The starting design is a nanobody whose CDR2 and CDR3 loops lie across the β-strands of its target, a bacterial thioesterase domain-containing protein. All structures and binding effects described here are predicted by computation, and none has been measured.

Target: MARDDGRPAHEMFDRDQASRTLGIALVSAGAGAAVARMRVTADMVNGHGMTHGGYVFLLADTAFALACNAAGPVTVAAGADITFLRPSTEGDELVATAAERASSGRSGVYDVTVTRDGDVIAEFRGRSRVISPGRPA

Starting nanobody, numbered sequentially along the chain: QVQLQESGGGLVQPGGSLRLSCAASGSVSSFNMLGWYRQAPGKQRELVAAIFRRGNKLYADSVKGRFTISRDNAKNTVYLQMNSLKPEDTAVYYCTALSRERRKYYWGQGTQVTVSS

Predicted complex (target, then binder):
Amino acid sequence: MARDDGRPAHEMFDRDQASRTLGIALVSAGAGAAVARMRVTADMVNGHGMTHGGYVFLLADTAFALACNAAGPVTVAAGADITFLRPSTEGDELVATAAERASSGRSGVYDVTVTRDGDVIAEFRGRSRVISPGRPA
Amino acid sequence: QVQLQESGGGLVQPGGSLRLSCAASGSVSSFNMLGWYRQAPGKQRELVAAIFRRGNKLYADSVKGRFTISRDNAKNTVYLQMNSLKPEDTAVYYCTALSRERRKYYWGQGTQVTVSS
């Protein structure tokens, strides 16, 4: 009955004004995994022409949210960290790949890798918490 | 030093099936993600399917229900079974692998799939 077609993630993403404003696109989502992408625009760069880390974080956070909400239960971030490895610049296409690493009860841990042209530019780890289970198990 | 080698592409009629294989020179179980992207002429590469270390899978909406990704760790091989092929599936298909340890996506050379009468 419950199908892993990513519909809950699509419905959440359709209401995501922050992602729409930044041009973040959902590529695919299913239970425990998601891919999202974003092109770096002129509005996202600092005075050195490099992407502000906050935009990279938001892309990764969006992929994280899609991965943990794709199964249906409403799930929020309980914490996250990011390591920036390489800069990006206007015009770059950034891809965030999120996957569940572990879960226990209502809590989950997800890794998100952000790449540009196949090179990793950031690593993100999110901690999730289910706040509405949706349906009884 | 990771090398990925695709095989199994070719010409097939609409409605037909193909199975792509990708042999890796390293252990496929060491990658965080293995997958397939495709690129049609004049288009950007797009995700087709991915399989993650924990076994969960993703598919592009356009291939859900028709394509299946799988892996065989003993043979260091990932597969893409493509059924009910459509002309819109015509593209070069690339095997890819993500290593967080090595901080890199690896790509194969690509294999052509052509779906035409």

In CDR2, Phe52 rests on target Ala33, Thr97 and Ala99, Arg54 hydrogen-bonds to the backbone of target Arg101, and Leu58 covers small target residues between Ser28 and Ala34. In CDR3, Arg100 forms salt bridges with target Asp111 and Glu123, while Arg103 and Tyr105 make backbone hydrogen bonds with target Val120 and Gly118, respectively. This design is the first parent sequence, and a variant replaces its parent only by outranking it.

## Variant 1

With asparagine in place of Arg54 and phenylalanine in place of Leu58, the nanobody ranks far lower. The model cannot place it reliably, so its contacts are unknown. Asparagine may fall short of target Arg101, or the ring may crowd the surface that leucine covers.

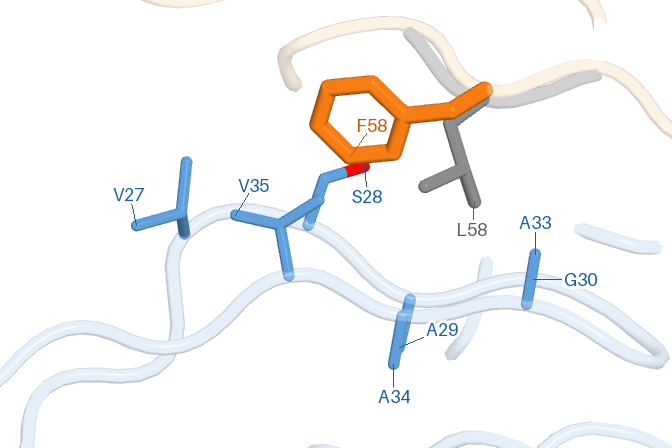
Phenylalanine (orange) in place of Leu58 (gray), overlaid on the parent's pose near target Ser28, Ala29 and Ala34 (blue). Only one of the repeated predictions is pictured each time, with dashes for its possible hydrogen bonds; only those that persist from model to model count as bonds in the text.

## Variant 2

Isoleucine in place of Phe31 and aspartate in place of Asn32 come out ahead in the prediction. Neither CDR1 position touches the target steadily, before or after, and binder Asn56 merely trades a hydrogen bond for packing at target Gly32. The contacts do not explain the gain. Both edits enter the parent sequence.

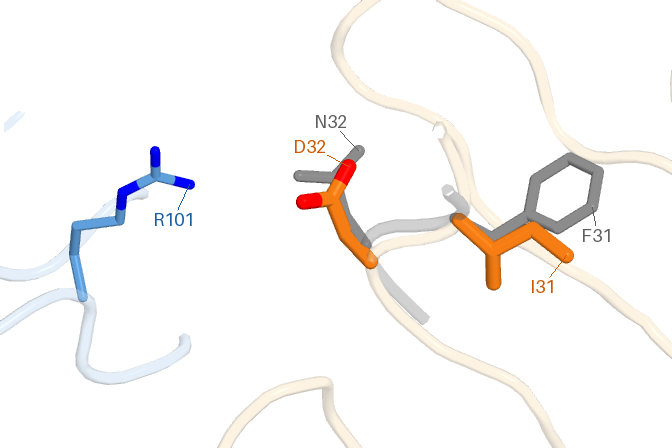
Isoleucine and aspartate in place of Phe31 and Asn32, with target Arg101.

## Variant 3

Aspartate in place of Phe52 and leucine in place of Arg100 make binding far less likely, by the model. No dependable structure emerges. Plausibly, aspartate brings charge onto a largely nonpolar patch, while leucine cannot pair with target Asp111 and Glu123.

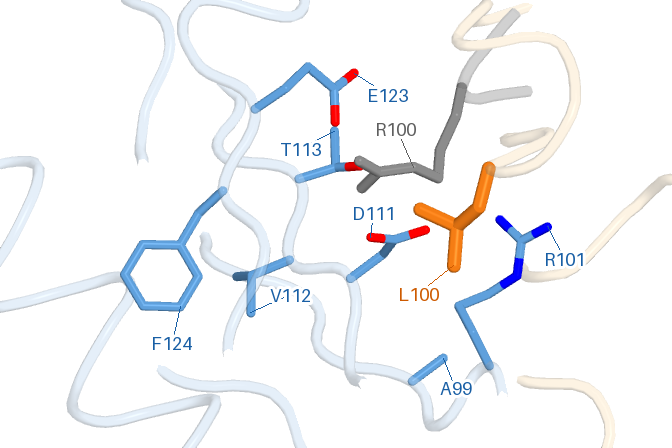
Leucine in place of Arg100, with target Asp111, Thr113 and Glu123.

## Variant 4

Given valine in place of Arg54 and alanine in place of Lys57, the modelled interaction gets weaker. In the parent sequence, Arg54 forms a salt bridge with target Glu100 and bonds to the backbone of target Arg101; valine only grazes them. Binder position 57 is peripheral either way, making the lost arginine the likelier cause.

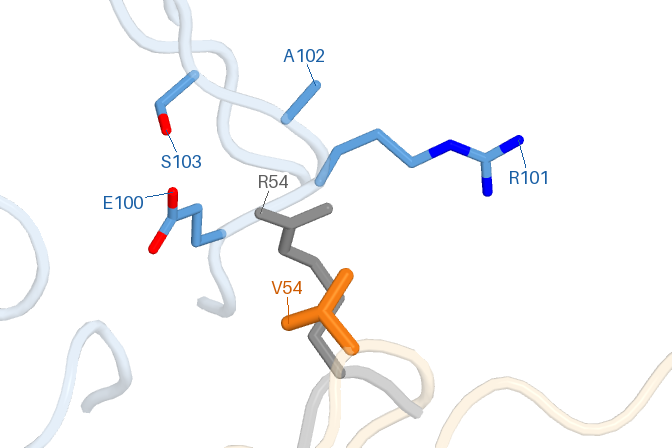
Valine in place of Arg54, with target Glu100 and Arg101.

## Variant 5

Tryptophan in place of Phe52 and phenylalanine in place of Leu58 give a design far inferior by the score. Its placement is uncertain. Both original residues sit against target alanines, where larger rings may hold the loop away from the strands.

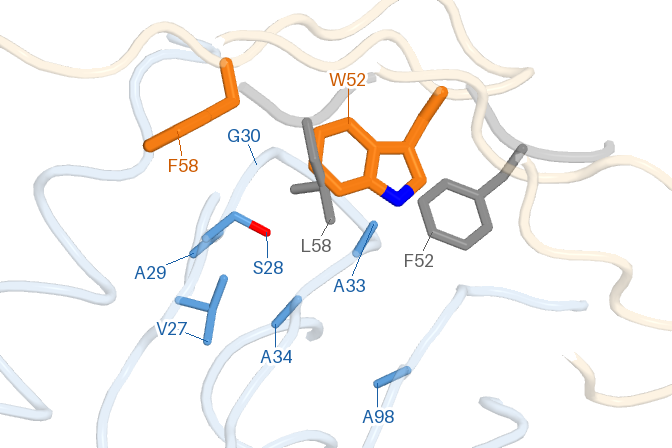
Tryptophan and phenylalanine in place of Phe52 and Leu58, with target Ala29, Ala33 and Ala34.

## Variant 6

With threonine in place of Asn56 and histidine in place of Arg103, the design ranks higher. Threonine keeps the hydrogen bond to the backbone of target Ala31 and settles against target Gly30 and Ala33 instead of Gly32. Histidine gives up target Val120 but stays on Leu85 and hydrogen-bonds to Glu123. Binder Arg100 also gains a bond to the target backbone, although Lys64 and Tyr105 lose theirs. Either edit could supply the benefit, and both are carried forward.

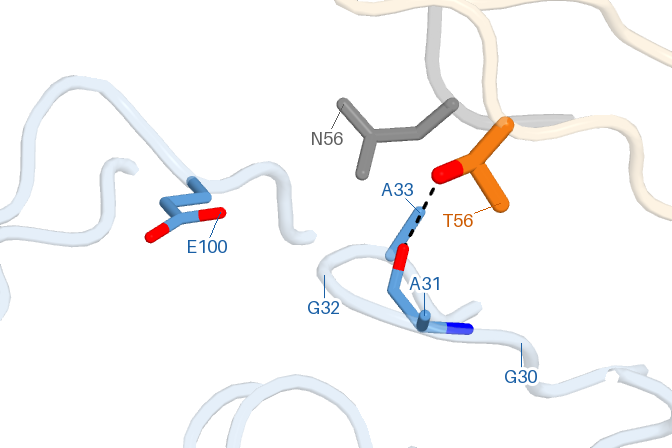
Threonine in place of Asn56, with target Gly30, Ala31 and Ala33.

## Variant 7

Methionine in place of Leu58 and lysine in place of Arg100 come out far behind in the prediction, with no trustworthy pose. Both edits look conservative, but methionine lacks leucine's branching. Lysine lacks the broad guanidinium group that probably lets arginine engage target Asp111, Glu123 and nearby backbone at once.

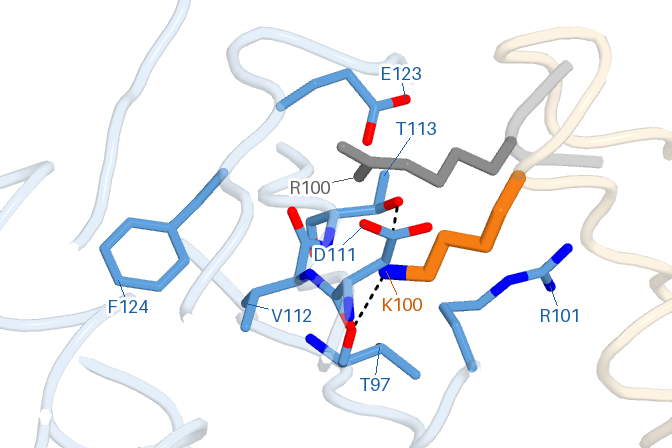
Lysine in place of Arg100, with target Asp111, Val112, Glu123 and Phe124.

## Variant 8

Leucine in place of both Phe52 and Arg54 makes the modelled interaction much weaker. Binder Leu52 retains target Ala33 and Ala99 but loses Thr97. Binder Leu54 still touches target Glu100, without arginine's salt bridge or hydrogen bond. Nonpolar contact alone seems a poor substitute for the ring's breadth and arginine's polar bonds.

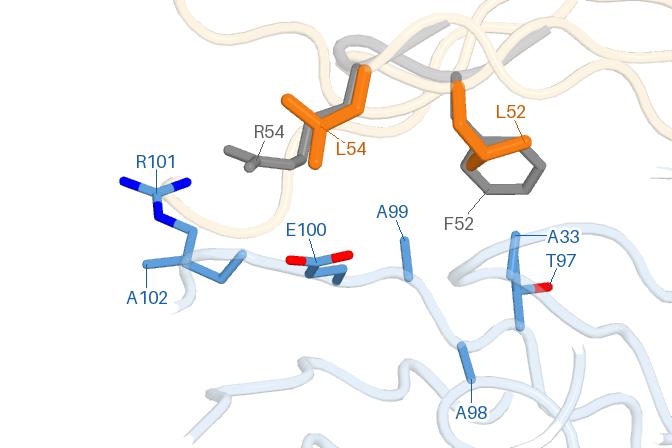
Leucines in place of Phe52 and Arg54, with target Thr97, Ala99 and Glu100.

## Variant 9

Asparagine in place of both Met33 and Arg100 is inferior by the score. Binder position 33 only brushes target Thr97 in either form. Binder Asn100 touches target Asp111 and hydrogen-bonds to Thr113, but the salt bridges disappear, which probably explains the decline.

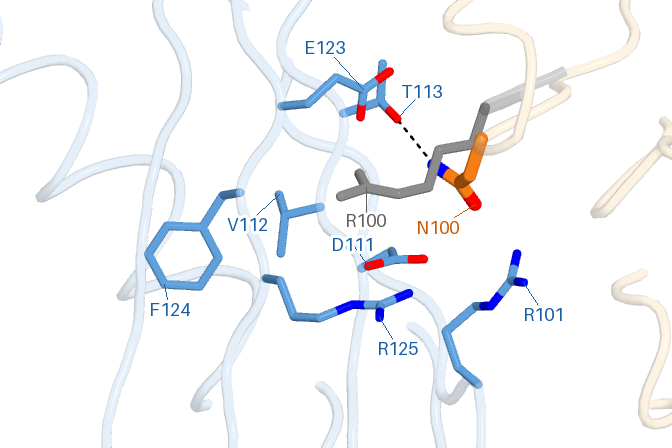
Asparagine in place of Arg100, with target Asp111, Thr113 and Glu123.

## Variant 10

Carrying threonine in place of Phe52 and phenylalanine in place of Leu58, the nanobody is much less likely to bind, by the model. It finds no convincing orientation. Threonine may be too small to span target Ala33, Thr97 and Ala99, and the new ring may fit leucine's site poorly.

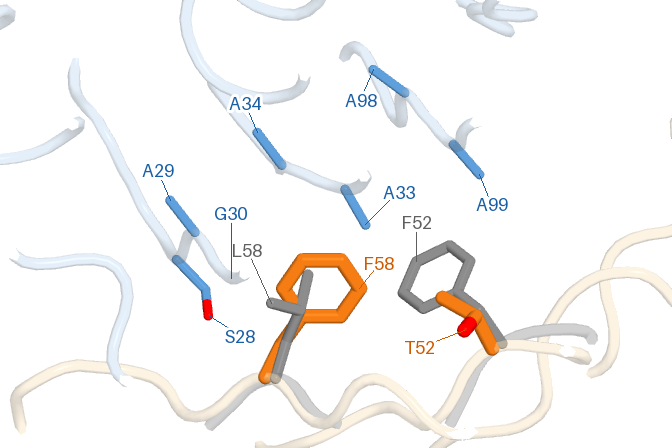
Threonine and phenylalanine in place of Phe52 and Leu58, with target Ala29, Ala33 and Ala99.

## Variant 11

Phenylalanine in place of Leu58, now with threonine in place of Leu98, ranks far lower. The complex is too uncertain to read, though shortening Leu98 could cost its contact with target Thr97 and Thr113. Phenylalanine at binder position 58 fares badly with every partner edit, which implicates it without isolating it.

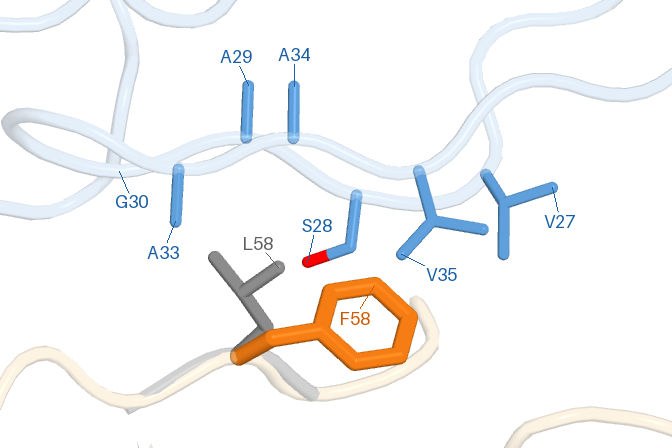
Phenylalanine in place of Leu58, overlaid on the parent's pose near target Ser28, Ala33 and Val35.

## Variant 12

Leucine in place of Thr56 and aspartate in place of Tyr105 leave the design far behind in the prediction. Leucine loses the hydrogen bond to target Ala31 and shifts onto Gly32 and Glu100. Aspartate touches target Gly118, forfeiting tyrosine's bond to Thr97 and contact with Thr115. Either loss could contribute.

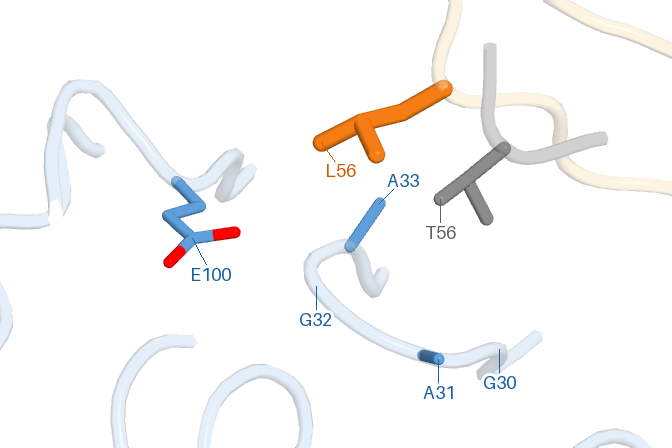
Leucine in place of Thr56, with target Ala31, Gly32 and Glu100.

## Variant 13

With methionine in place of both Arg54 and Leu58, the modelled interaction weakens sharply. Binder Met58 keeps leucine's contacts and adds target Val35. Binder Met54 lies against target Glu100 and Arg101 but makes no polar bonds. That loss is the more visible explanation, although Met58 may also fit less well.

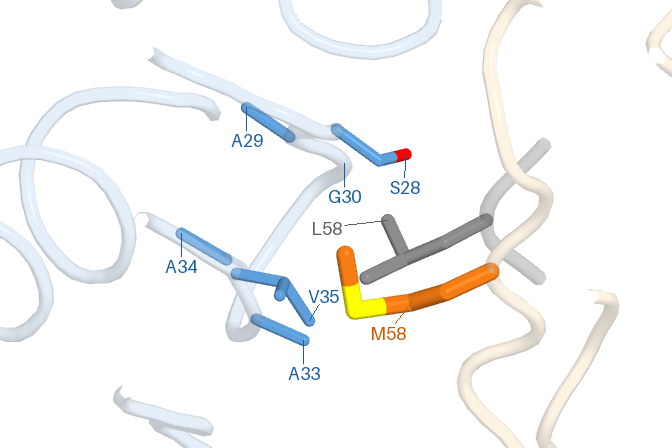
Methionine in place of Leu58, with target Ser28, Ala34 and Val35.

## Variant 14

Isoleucine in place of Thr56 and glutamate in place of Tyr105 rank about level with the parent sequence, which is retained. Isoleucine meets target Gly32 and glutamate meets target Gly118. The hydrogen bonds to target Ala31 and Thr97 vanish, as in variant 12, so neither appears essential. The contacts leave the gap between these two variants unexplained.

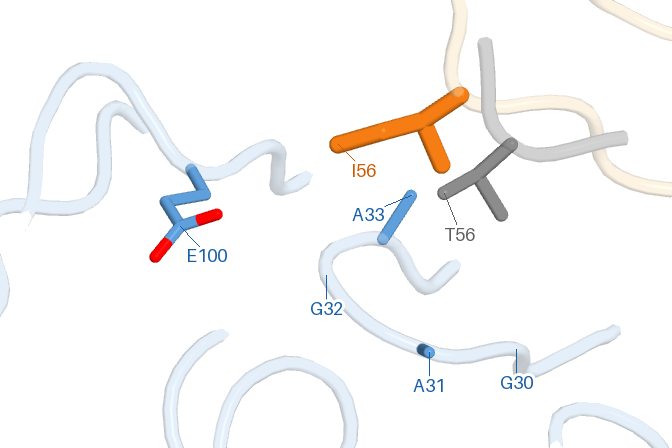
Isoleucine in place of Thr56, with target Ala31, Gly32 and Ala33.

## Variant 15

Alanine in place of Thr56 and lysine in place of Arg100 make binding less likely, by the model. Alanine hardly reaches the target. Lysine touches target Asp111 but reproduces neither arginine's salt bridges nor its bonds to the backbone, suggesting that positive charge alone is insufficient.

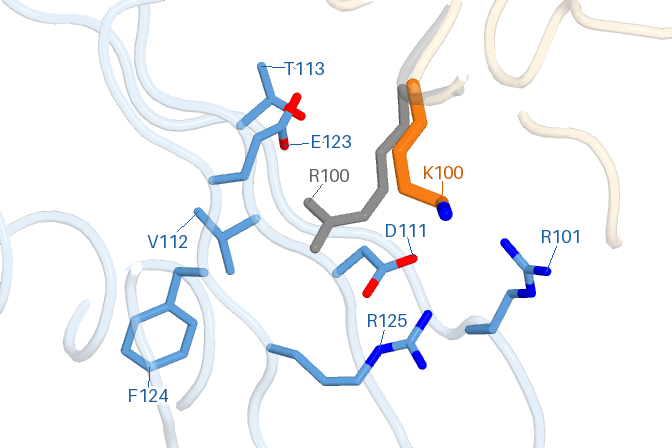
Lysine in place of Arg100, with target Asp111, Glu123 and Arg125.

## Variant 16

Asparagine in place of Arg54 with tyrosine in place of Leu58 is far inferior by the score. No reliable arrangement is found. As in variant 1, the likely liabilities are shorter reach toward target Glu100 and Arg101 and a bulky ring over target Ala29 and Ala33.

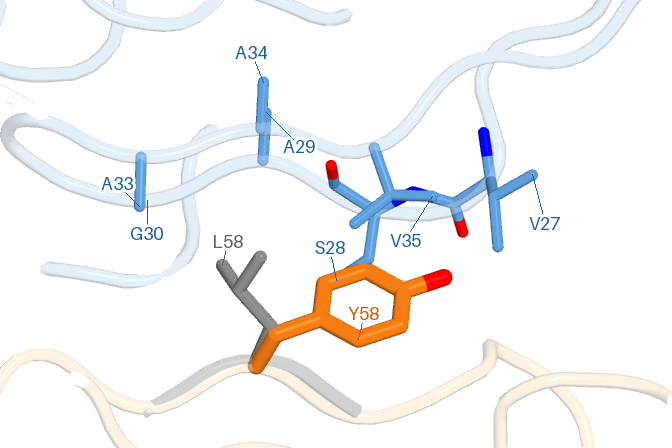
Tyrosine in place of Leu58, overlaid on the parent's pose near target Ala29, Ala33 and Ala34.

## What the target favors

The best design is variant 6, which carries Ile31, Asp32, Thr56 and His103. It ranks far above the starting design, and its interface is predicted with confidence.

Final sequence: QVQLQESGGGLVQPGGSLRLSCAASGSVSSIDMLGWYRQAPGKQRELVAAIFRRGTKLYADSVKGRFTISRDNAKNTVYLQMNSLKPEDTAVYYCTALSRERHKYYWGQGTQVTVSS

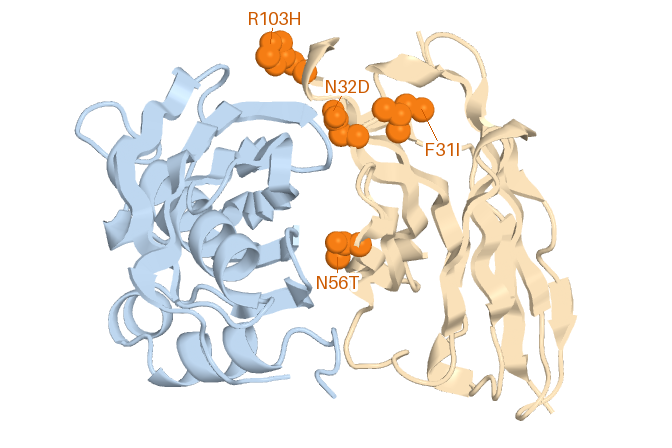
The final complex, with the target pale blue, the binder pale orange and the side chains that differ from the start as orange spheres.

Because all edits come in pairs, preferences at single positions are inferences. The predictions favor an interface carried by four binder residues. Phe52 and Leu58 provide nonpolar side chains sized for the target's alanine-rich strands. Arg54 and Arg100 provide reach, charge and hydrogen bonding, the former at target Glu100 and the latter at target Asp111 and Glu123.

Around this core, the predictions favor binder Ile31 with Asp32, for reasons the contacts do not reveal, and a compact Thr56 with a hydrogen-bonding His103. Binder positions 56 and 105 have some latitude, accepting isoleucine with glutamate but not leucine with aspartate. The edits to avoid, by the model, are an aromatic ring or methionine at 58, a smaller, larger or charged residue at 52, and replacement of either arginine, even with lysine at 100.